# Interface mutations in a minibinder against a VOC family protein

A tryptophan on a β-strand stands out among the mostly aliphatic side chains of the binding site on this target, a VOC family protein from Pseudomonadota. The binder is a 73-residue, three-helix miniprotein. All structures and outcomes described here are computed, and none is measured in the laboratory.

Target sequence: MTYTLHHIGIPTDIPQAGERYAAKIGMYTADDLTGPVPIQWHRFEPASPLHPLLRTQPHVAYKVDNLAAAVVGHTVILGPYEPIDDYRVAVIENAGVPVELIETTLSDDELFGPGKNGPKSRVIPLRTSWASAARRRQRCARRAAPVPPGMSV

Starting binder sequence: GEEEESESGSSQFTRAIEAFLSFLEENYDSFSPRAQQALKRFREFYEQYKNGEISREELQKLADSALFSFFSQ

Predicted starting complex, target first:
């Protein structure tokens, strides 16, 4: 199982510049890439349906190779759910800490995060998974196996 | 002047990391020994970064390694 750090998420009540809005979960997100670790600031509507831990506590987010395997043995507090084809997310609780887990067959360059198509919002290149991806060859050789290109439709 | 410059780069990122570290540190006793060690390492690397002892890229690599250990157990 490969885990690659994606971001640290921090709840806030203060509107941030450049927020994108995810209406279905009542959440605003602003990316802060000025430091060495990617930060997402999350602001929540009072009616947000998200678990209280997610709305009140920091979390860490990882990309994983296999979401179903990654959640085994953990308490799942959100999802799994699939906001778009071939892009699945879940949040587990690990020792009181929310941990977001992301599985996608789409490249980070094709997607701009789970909050909808922010226009080329900054998907931070993941560090070690790129070595594995370098062997992907043409996207039609490997990742095409499942339902590869949402772009076919 | 100098006050603006000295604190500008750390304001929002520092607040985020301090909130994250403080949250984890409040739950310290709930973590496995491996996770406790990883948290201590991450705090040390972050303090070194604040003091200018390690670079931005160094913290990024070290934080990734430390947080992975924390998450895995």
């Amino acid at each position: 199982m490969t885990y690659t750090l994606h971001h640290i998420g921090i709840p806030t009540d203060i509107p941030q510049a450049g927020e994108r809005y995810a209406a279905k979960i009542g959440m605003y997100t602003a990316d802060d890439l000025t430091g060495p670790v990617p930060i997402q600031w999350h602001r929540f509507e009072p009616a947000s349906p998200l678990h209280p831990l997610l709305r009140t506590q920091p979390h860490v987010a990882y990309k994983v190779d296999n979401l179903a395997a990654a959640v085994v043995g953990h308490t799942v507090i959100l999802g799994p759910y699939e906001p778009i084809d071939d892009y699945r997310v879940a949040v587990i609780e690990n020792a009181g800490v929310p941990v977001e887990l992301i599985e996608t067959t789409l490249s980070d360059d094709e997607l701009f995060g789970p909050g909808k198509n922010g226009p080329k919002s900054r998907v931070i290149p993941l560090r070690t998974s790129w070595a594995s991806a370098a062997r992907r060859r043409q996207r039609c050789a490997r990742r095409a196996a499942p339902v590869p290109p949402g772009m076919s439709v | 002047g100098e006050e603006e410059e000295s604190e500008s780069g750390s304001s929002q990122f520092t607040r985020a990391i301090e909130a994250f570290l403080s949250f984890l540190e409040e739950n310290y006793d709930s973590f496995s020994p491996r996770a406790q060690q990883a948290l201590k390492r991450f705090r040390e690397f972050y303090e070194q970064y604040k003091n200018g002892e390690i670079s931005r890229e160094e913290l990024q690599k070290l934080a990734d390694s430390a947080l992975f250990s924390f998450f895995s157990q």

Helix 1 of the binder runs across the target's strands, from that tryptophan, W41, to V97, while helix 3 reaches from the target loop around P36 to Y3 and Y62. Each variant is a pair of binder mutations made in the current lead, initially the starting design, and compared with it.

## L24I and S30G

For L24I with S30G, the model expects binding to fall. In helix 1, L24 rests against target V97 and S30 grazes target A95. The variant cannot be placed reliably, so its contacts are unknown. Branching nearer the backbone at 24 and glycine's flexibility at 30 could each unsettle the helix.

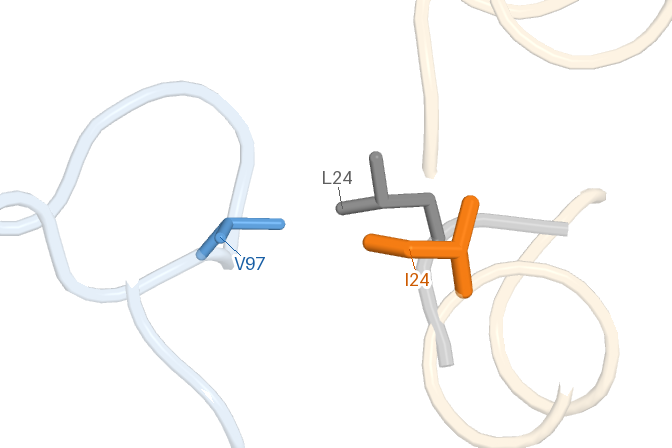
Binder mutation L24I beside target V97, with the old side chain gray, the new one orange and target residues blue. These views use one predicted model apiece and draw its polar contacts as dashes; the description keeps to bonds found in a majority of the models.

## F23I and A63P

F23I with A63P is predicted to be a large regression from the current lead. F23 covers target Q57, P58, V97 and P98, whereas A63 only brushes target V37. No dependable binding mode emerges. Isoleucine may cover less of the patch, and proline probably disrupts helix 3.

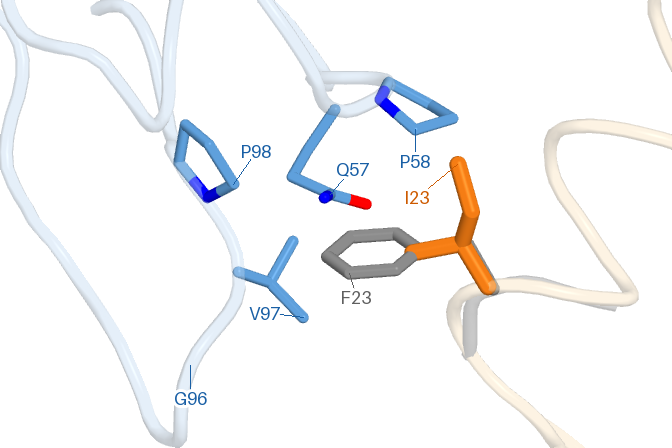
F23I, overlaid on the earlier design's pose, with target Q57, P58, G96, V97 and P98.

## R15W and Q60V

Against the target, the R15W/Q60V variant is predicted to perform far worse than the current lead. R15 lies at the fringe of target W41, and Q60 leans on target P36. The variant's position is uncertain, and these modest original contacts do not explain so large a loss.

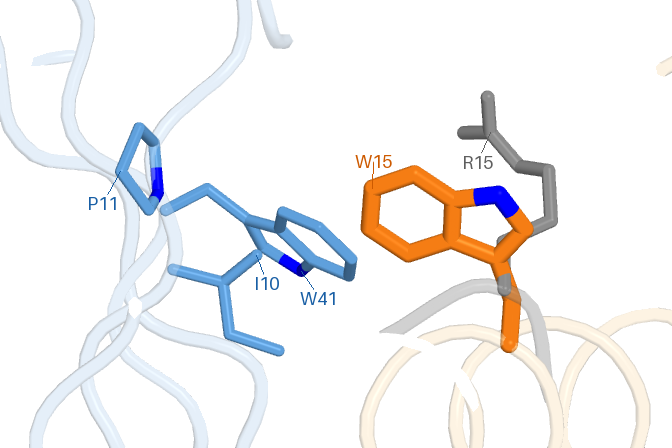
R15W with target I10, P11 and W41.

## Q60N and F68D

With Q60N and F68D, modelled binding falls sharply. Q60 meets target P36, while F68 lies against target Y3 and forms a backbone hydrogen bond with target Y62. The variant has no well-defined placement. A carboxylate seems a poor replacement for a ring beside these tyrosines, although shortening residue 60 may contribute.

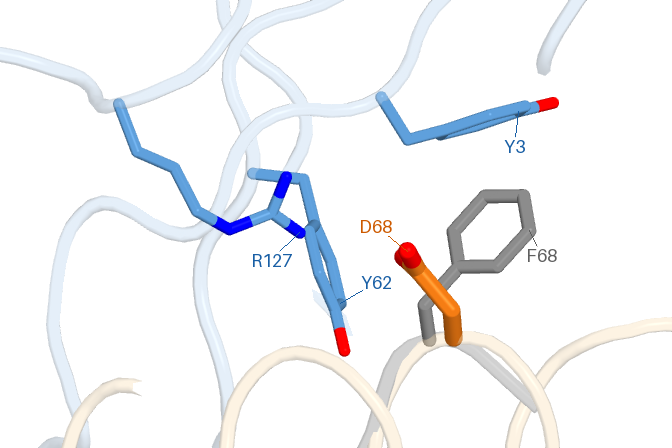
F68D, overlaid on the earlier design's pose, with target Y3, Y62 and R127.

## F20L and F23T

The F20L/F23T pair marks a steep predicted regression. One helical turn apart, F20 contacts target I8, P58 and V60, and F23 spans target Q57, P58, V97 and P98. With both rings gone, the model cannot settle on a complex, plausibly because smaller side chains leave this hydrophobic surface underfilled.

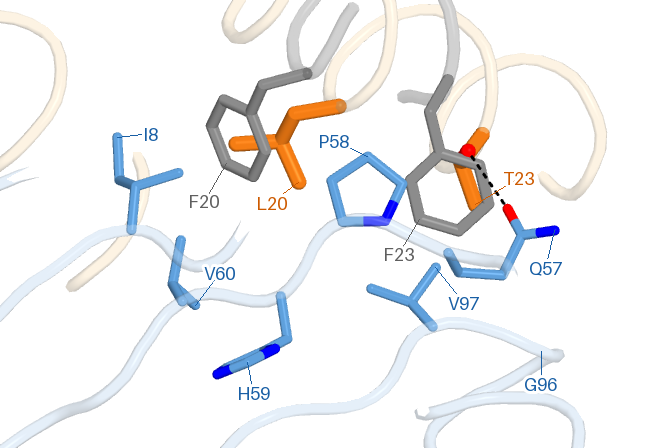
F20L and F23T with target I8, Q57, P58, H59, V60, G96 and V97.

## Q12R and Q60Y

The Q12R/Q60Y variant performs better than the current lead in the prediction. Q12 hydrogen-bonds to target Q16 and lies on target W41; R12 makes only light contact with these and with target A30, D31 and D32, though its positive charge should suit the aspartates. Position 60 trades target P36 for target L5, where the tyrosine both rests against the residue and hydrogen-bonds to its backbone. This new anchor may account for the gain, but neither mutation is tested alone. Both are carried forward in the new lead.

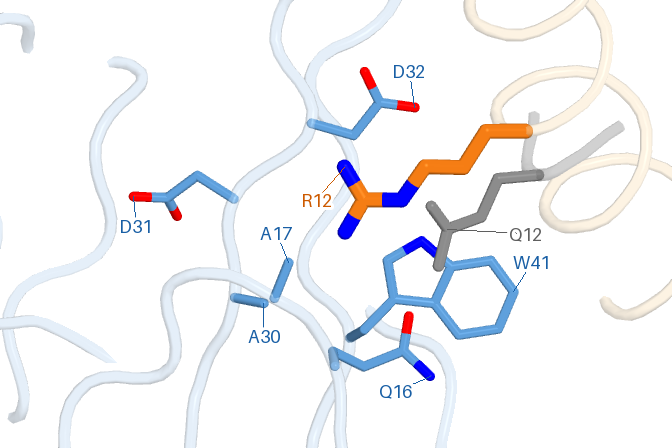
Q12R with target Q16, A17, A30, D31, D32 and W41.

## R56A and D64N

For R56A with D64N, the model expects binding to hold roughly steady. In helix 3, A56 retains contact with target P36 but lacks the arginine's hydrogen bonds to the backbone of target T34 and G35. N64 touches target L5, as D64 does, and adds a hydrogen bond to the L5 backbone and a backbone hydrogen bond with target Y62. The changes may offset each other, or both may matter little. Neither is kept.

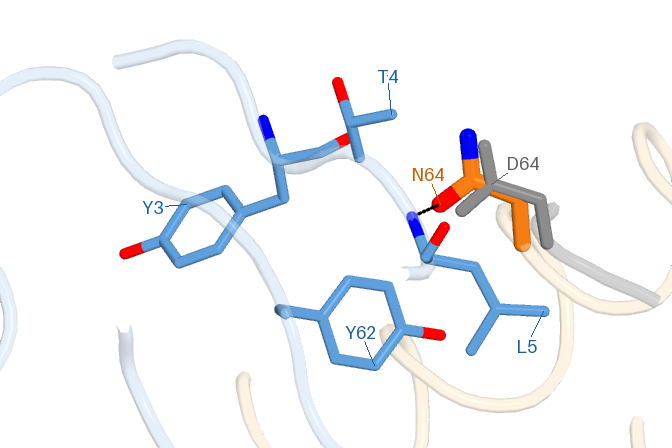
D64N with target Y3, T4, L5 and Y62.

## R12V and F31I

R12V with F31I is computed to be a major step back from the current lead. R12 sits loosely near target D31, D32 and W41, and F31, in the loop after helix 1, rests on target A95. The variant is not docked with any certainty. Valine removes a charge that complements the aspartates, and isoleucine may not reach as far as the ring.

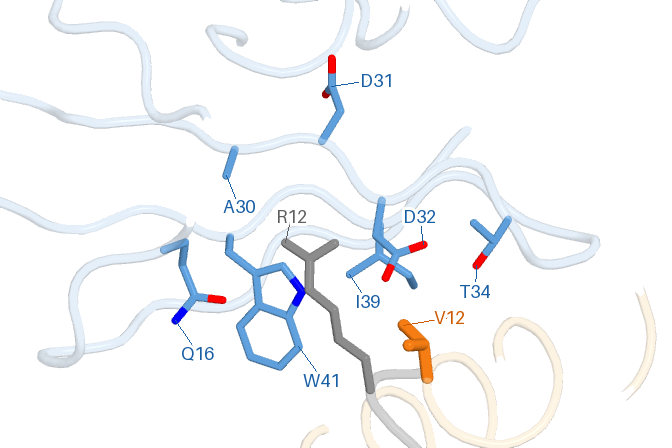
R12V with target Q16, A30, D31, D32, T34, I39 and W41.

## R56Y and L67F

The R56Y/L67F variant is expected to perform much worse than the current lead. R56 hydrogen-bonds to the backbone of target T34 and G35, and L67 skims target L5, I8, V60 and Y62. No trustworthy arrangement results. Since the variant with A56 tolerates losing those bonds, crowding by one of the new rings is a likelier cause.

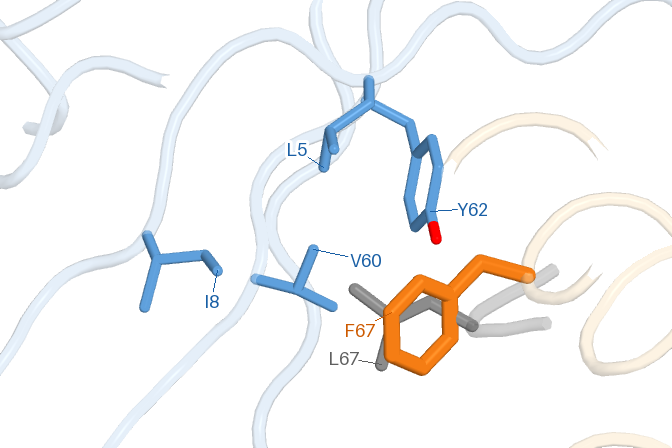
L67F with target L5, I8, V60 and Y62.

## A16L and L67W

For A16L with L67W, predicted binding drops steeply. The methyl group of binder A16 sits against target I39 and W41, while L67 lightly touches target L5, I8, V60 and Y62. The model finds no convincing fit. Both replacements add bulk, and either could push its helix away from the strands.

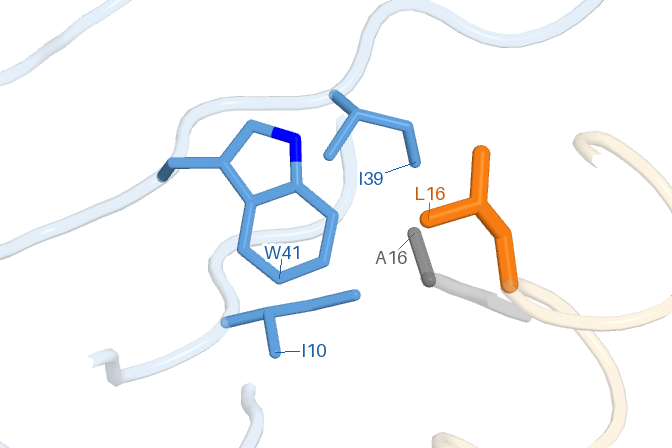
A16L with target I10, I39 and W41.

## F13D and Y60L

F13D with Y60L is a severe predicted regression. F13 lies along target G35, P36, V37 and I39, and Y60 holds target L5. The variant's binding mode is unresolved. Aspartate brings a charge to a nonpolar patch, and leucine has no hydroxyl to offer the L5 backbone, so two anchors may be weakened together.

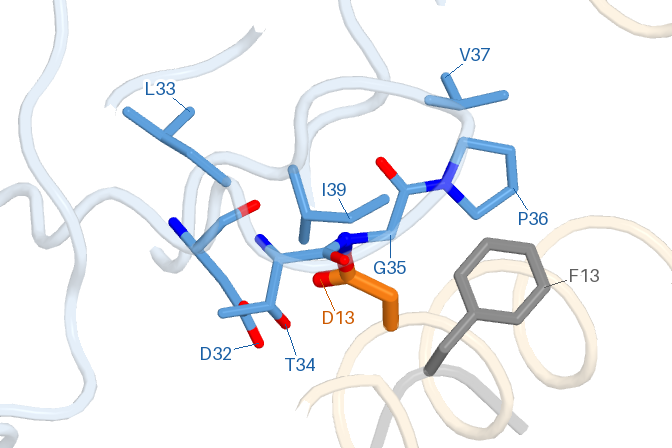
F13D with target D32, L33, T34, G35, P36, V37 and I39.

## I17F and R56E

The I17F/R56E variant is predicted to perform on par with the current lead. I17 is in marginal contact with target I8 and I39, whereas F17 sits firmly against I8. E56 still touches target P36 but loses the hydrogen bonds to the target loop. This second tolerated replacement suggests that arginine is dispensable at 56, though F17 could be compensating. The lead is unchanged.

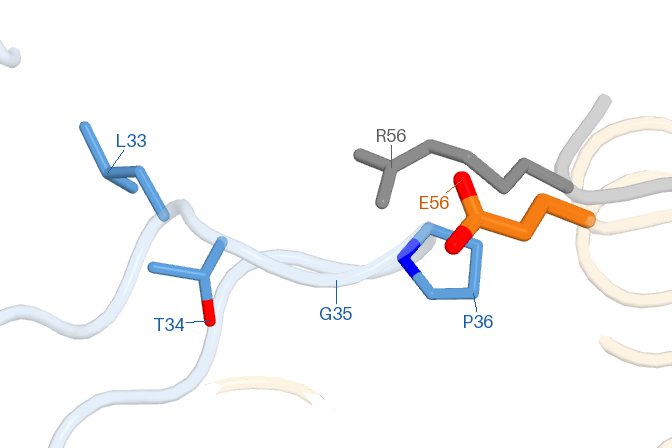
R56E with target L33, T34, G35 and P36.

## F31W and D64I

With F31W and D64I, the model expects binding to fall a long way. F31 contacts target A95, and D64 contacts target L5. The variant's orientation remains in doubt. Tryptophan may be too large for its place, or position 64, where asparagine is tolerated, may need a polar group near the target backbone.

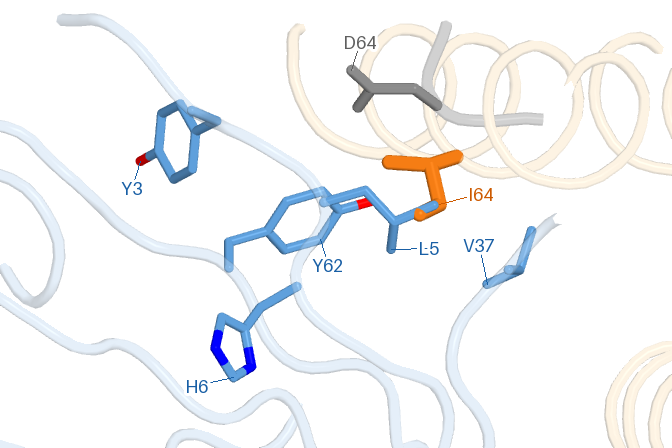
D64I, overlaid on the earlier design's pose, with target Y3, L5, H6, V37 and Y62.

## F13Y and L67D

F13Y with L67D registers as a large predicted regression from the current lead. Y13 keeps the phenylalanine's contacts, reaches target D32 and hydrogen-bonds to the backbone of target V37, while binder I17 settles against target I39. D67, however, leaves the leucine's neighbors L5, I8 and V60 on the target and only grazes target Y3 and Y62. Binder Y60, F68 and F71 also lose their hold on target L5, Y3 and V99, respectively. The pattern suggests that a charge at 67 loosens helix 3, outweighing any gains along helix 1.

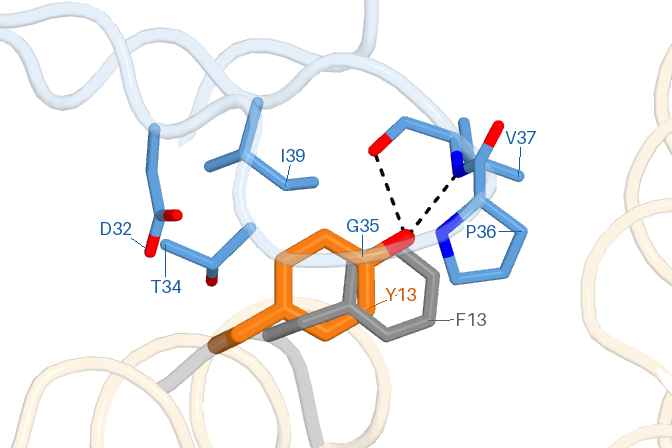
F13Y with target D32, T34, G35, P36, V37 and I39.

## I17L and F23Y

The I17L/F23Y variant fares far worse than the current lead in the model. I17 just reaches target I8 and I39, and F23 lies over target Q57, P58 and V97. The variant cannot be positioned with confidence. Because position 17 accepts phenylalanine, suspicion falls on the added hydroxyl at 23, but the contacts do not settle the question.

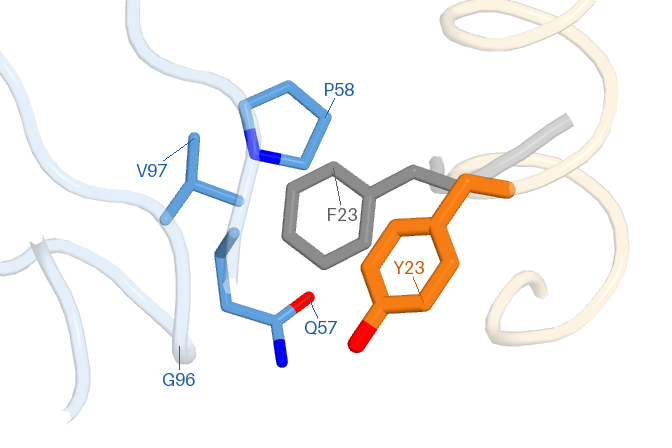
F23Y, overlaid on the earlier design's pose, with target Q57, P58, G96 and V97.

## S30R and F68I

For S30R with F68I, the model expects binding to rise greatly. S30 has no consistent target partner, whereas R30 lies against target A95, probably through the aliphatic part of its side chain. I68 preserves the phenylalanine's contact with target Y3 and the backbone hydrogen bond with target Y62, and now also nestles against Y62. A compact hydrophobic group may fit these tyrosines better, although the two mutations' contributions cannot be separated. Both are carried forward.

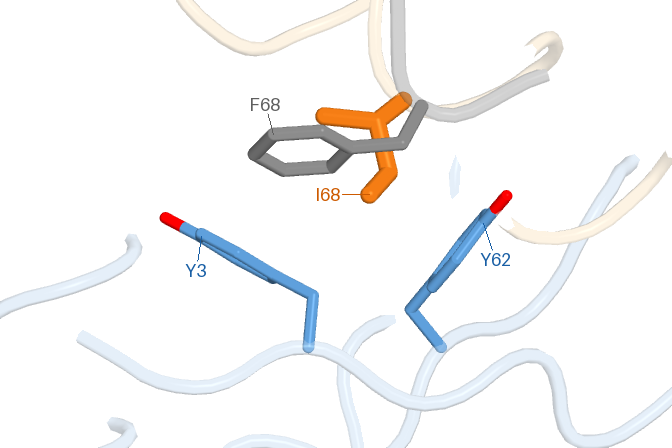
F68I with target Y3 and Y62.

## The resulting design

The best design carries Q12R, S30R, Q60Y and F68I. It is predicted to bind far better than the starting design, with a confidently modelled interface in which R12 now forms a salt bridge with target D32.

Final binder sequence: GEEEESESGSSRFTRAIEAFLSFLEENYDRFSPRAQQALKRFREFYEQYKNGEISREELYKLADSALISFFSQ

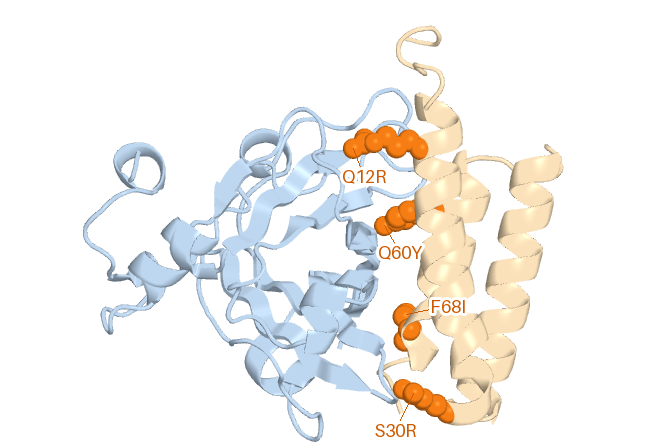
The final complex, with the target pale blue, the binder pale orange and side chains that differ from the start as orange spheres.

## What the predictions favor

The predictions favor a broad hydrophobic face with polar contacts at its edges, although paired mutations make each positional preference an inference. On helix 1, this means an aromatic ring at 13 for target G35, P36, V37 and I39, a small residue at 16 against target W41, and phenylalanines at 20 and 23 over target I8, P58, V60 and V97. Binder L24, R30 and F31 cover target A95 and V97, while R12 complements target D32.

On helix 3, the favored residues are tyrosine at 60 and a small polar side chain at 64 beside target L5, leucine at 67 against target V60 and Y62, and isoleucine at 68 against target Y3 and Y62. Binder F71 extends this surface to target V99 and L101. Positions 17 and 56 allow some variation. The changes to avoid are aspartate at 13, 67 or 68, extra bulk at 16 or 67, replacement of the phenylalanines at 20, 23 or 31, and proline or glycine within the contacting helices.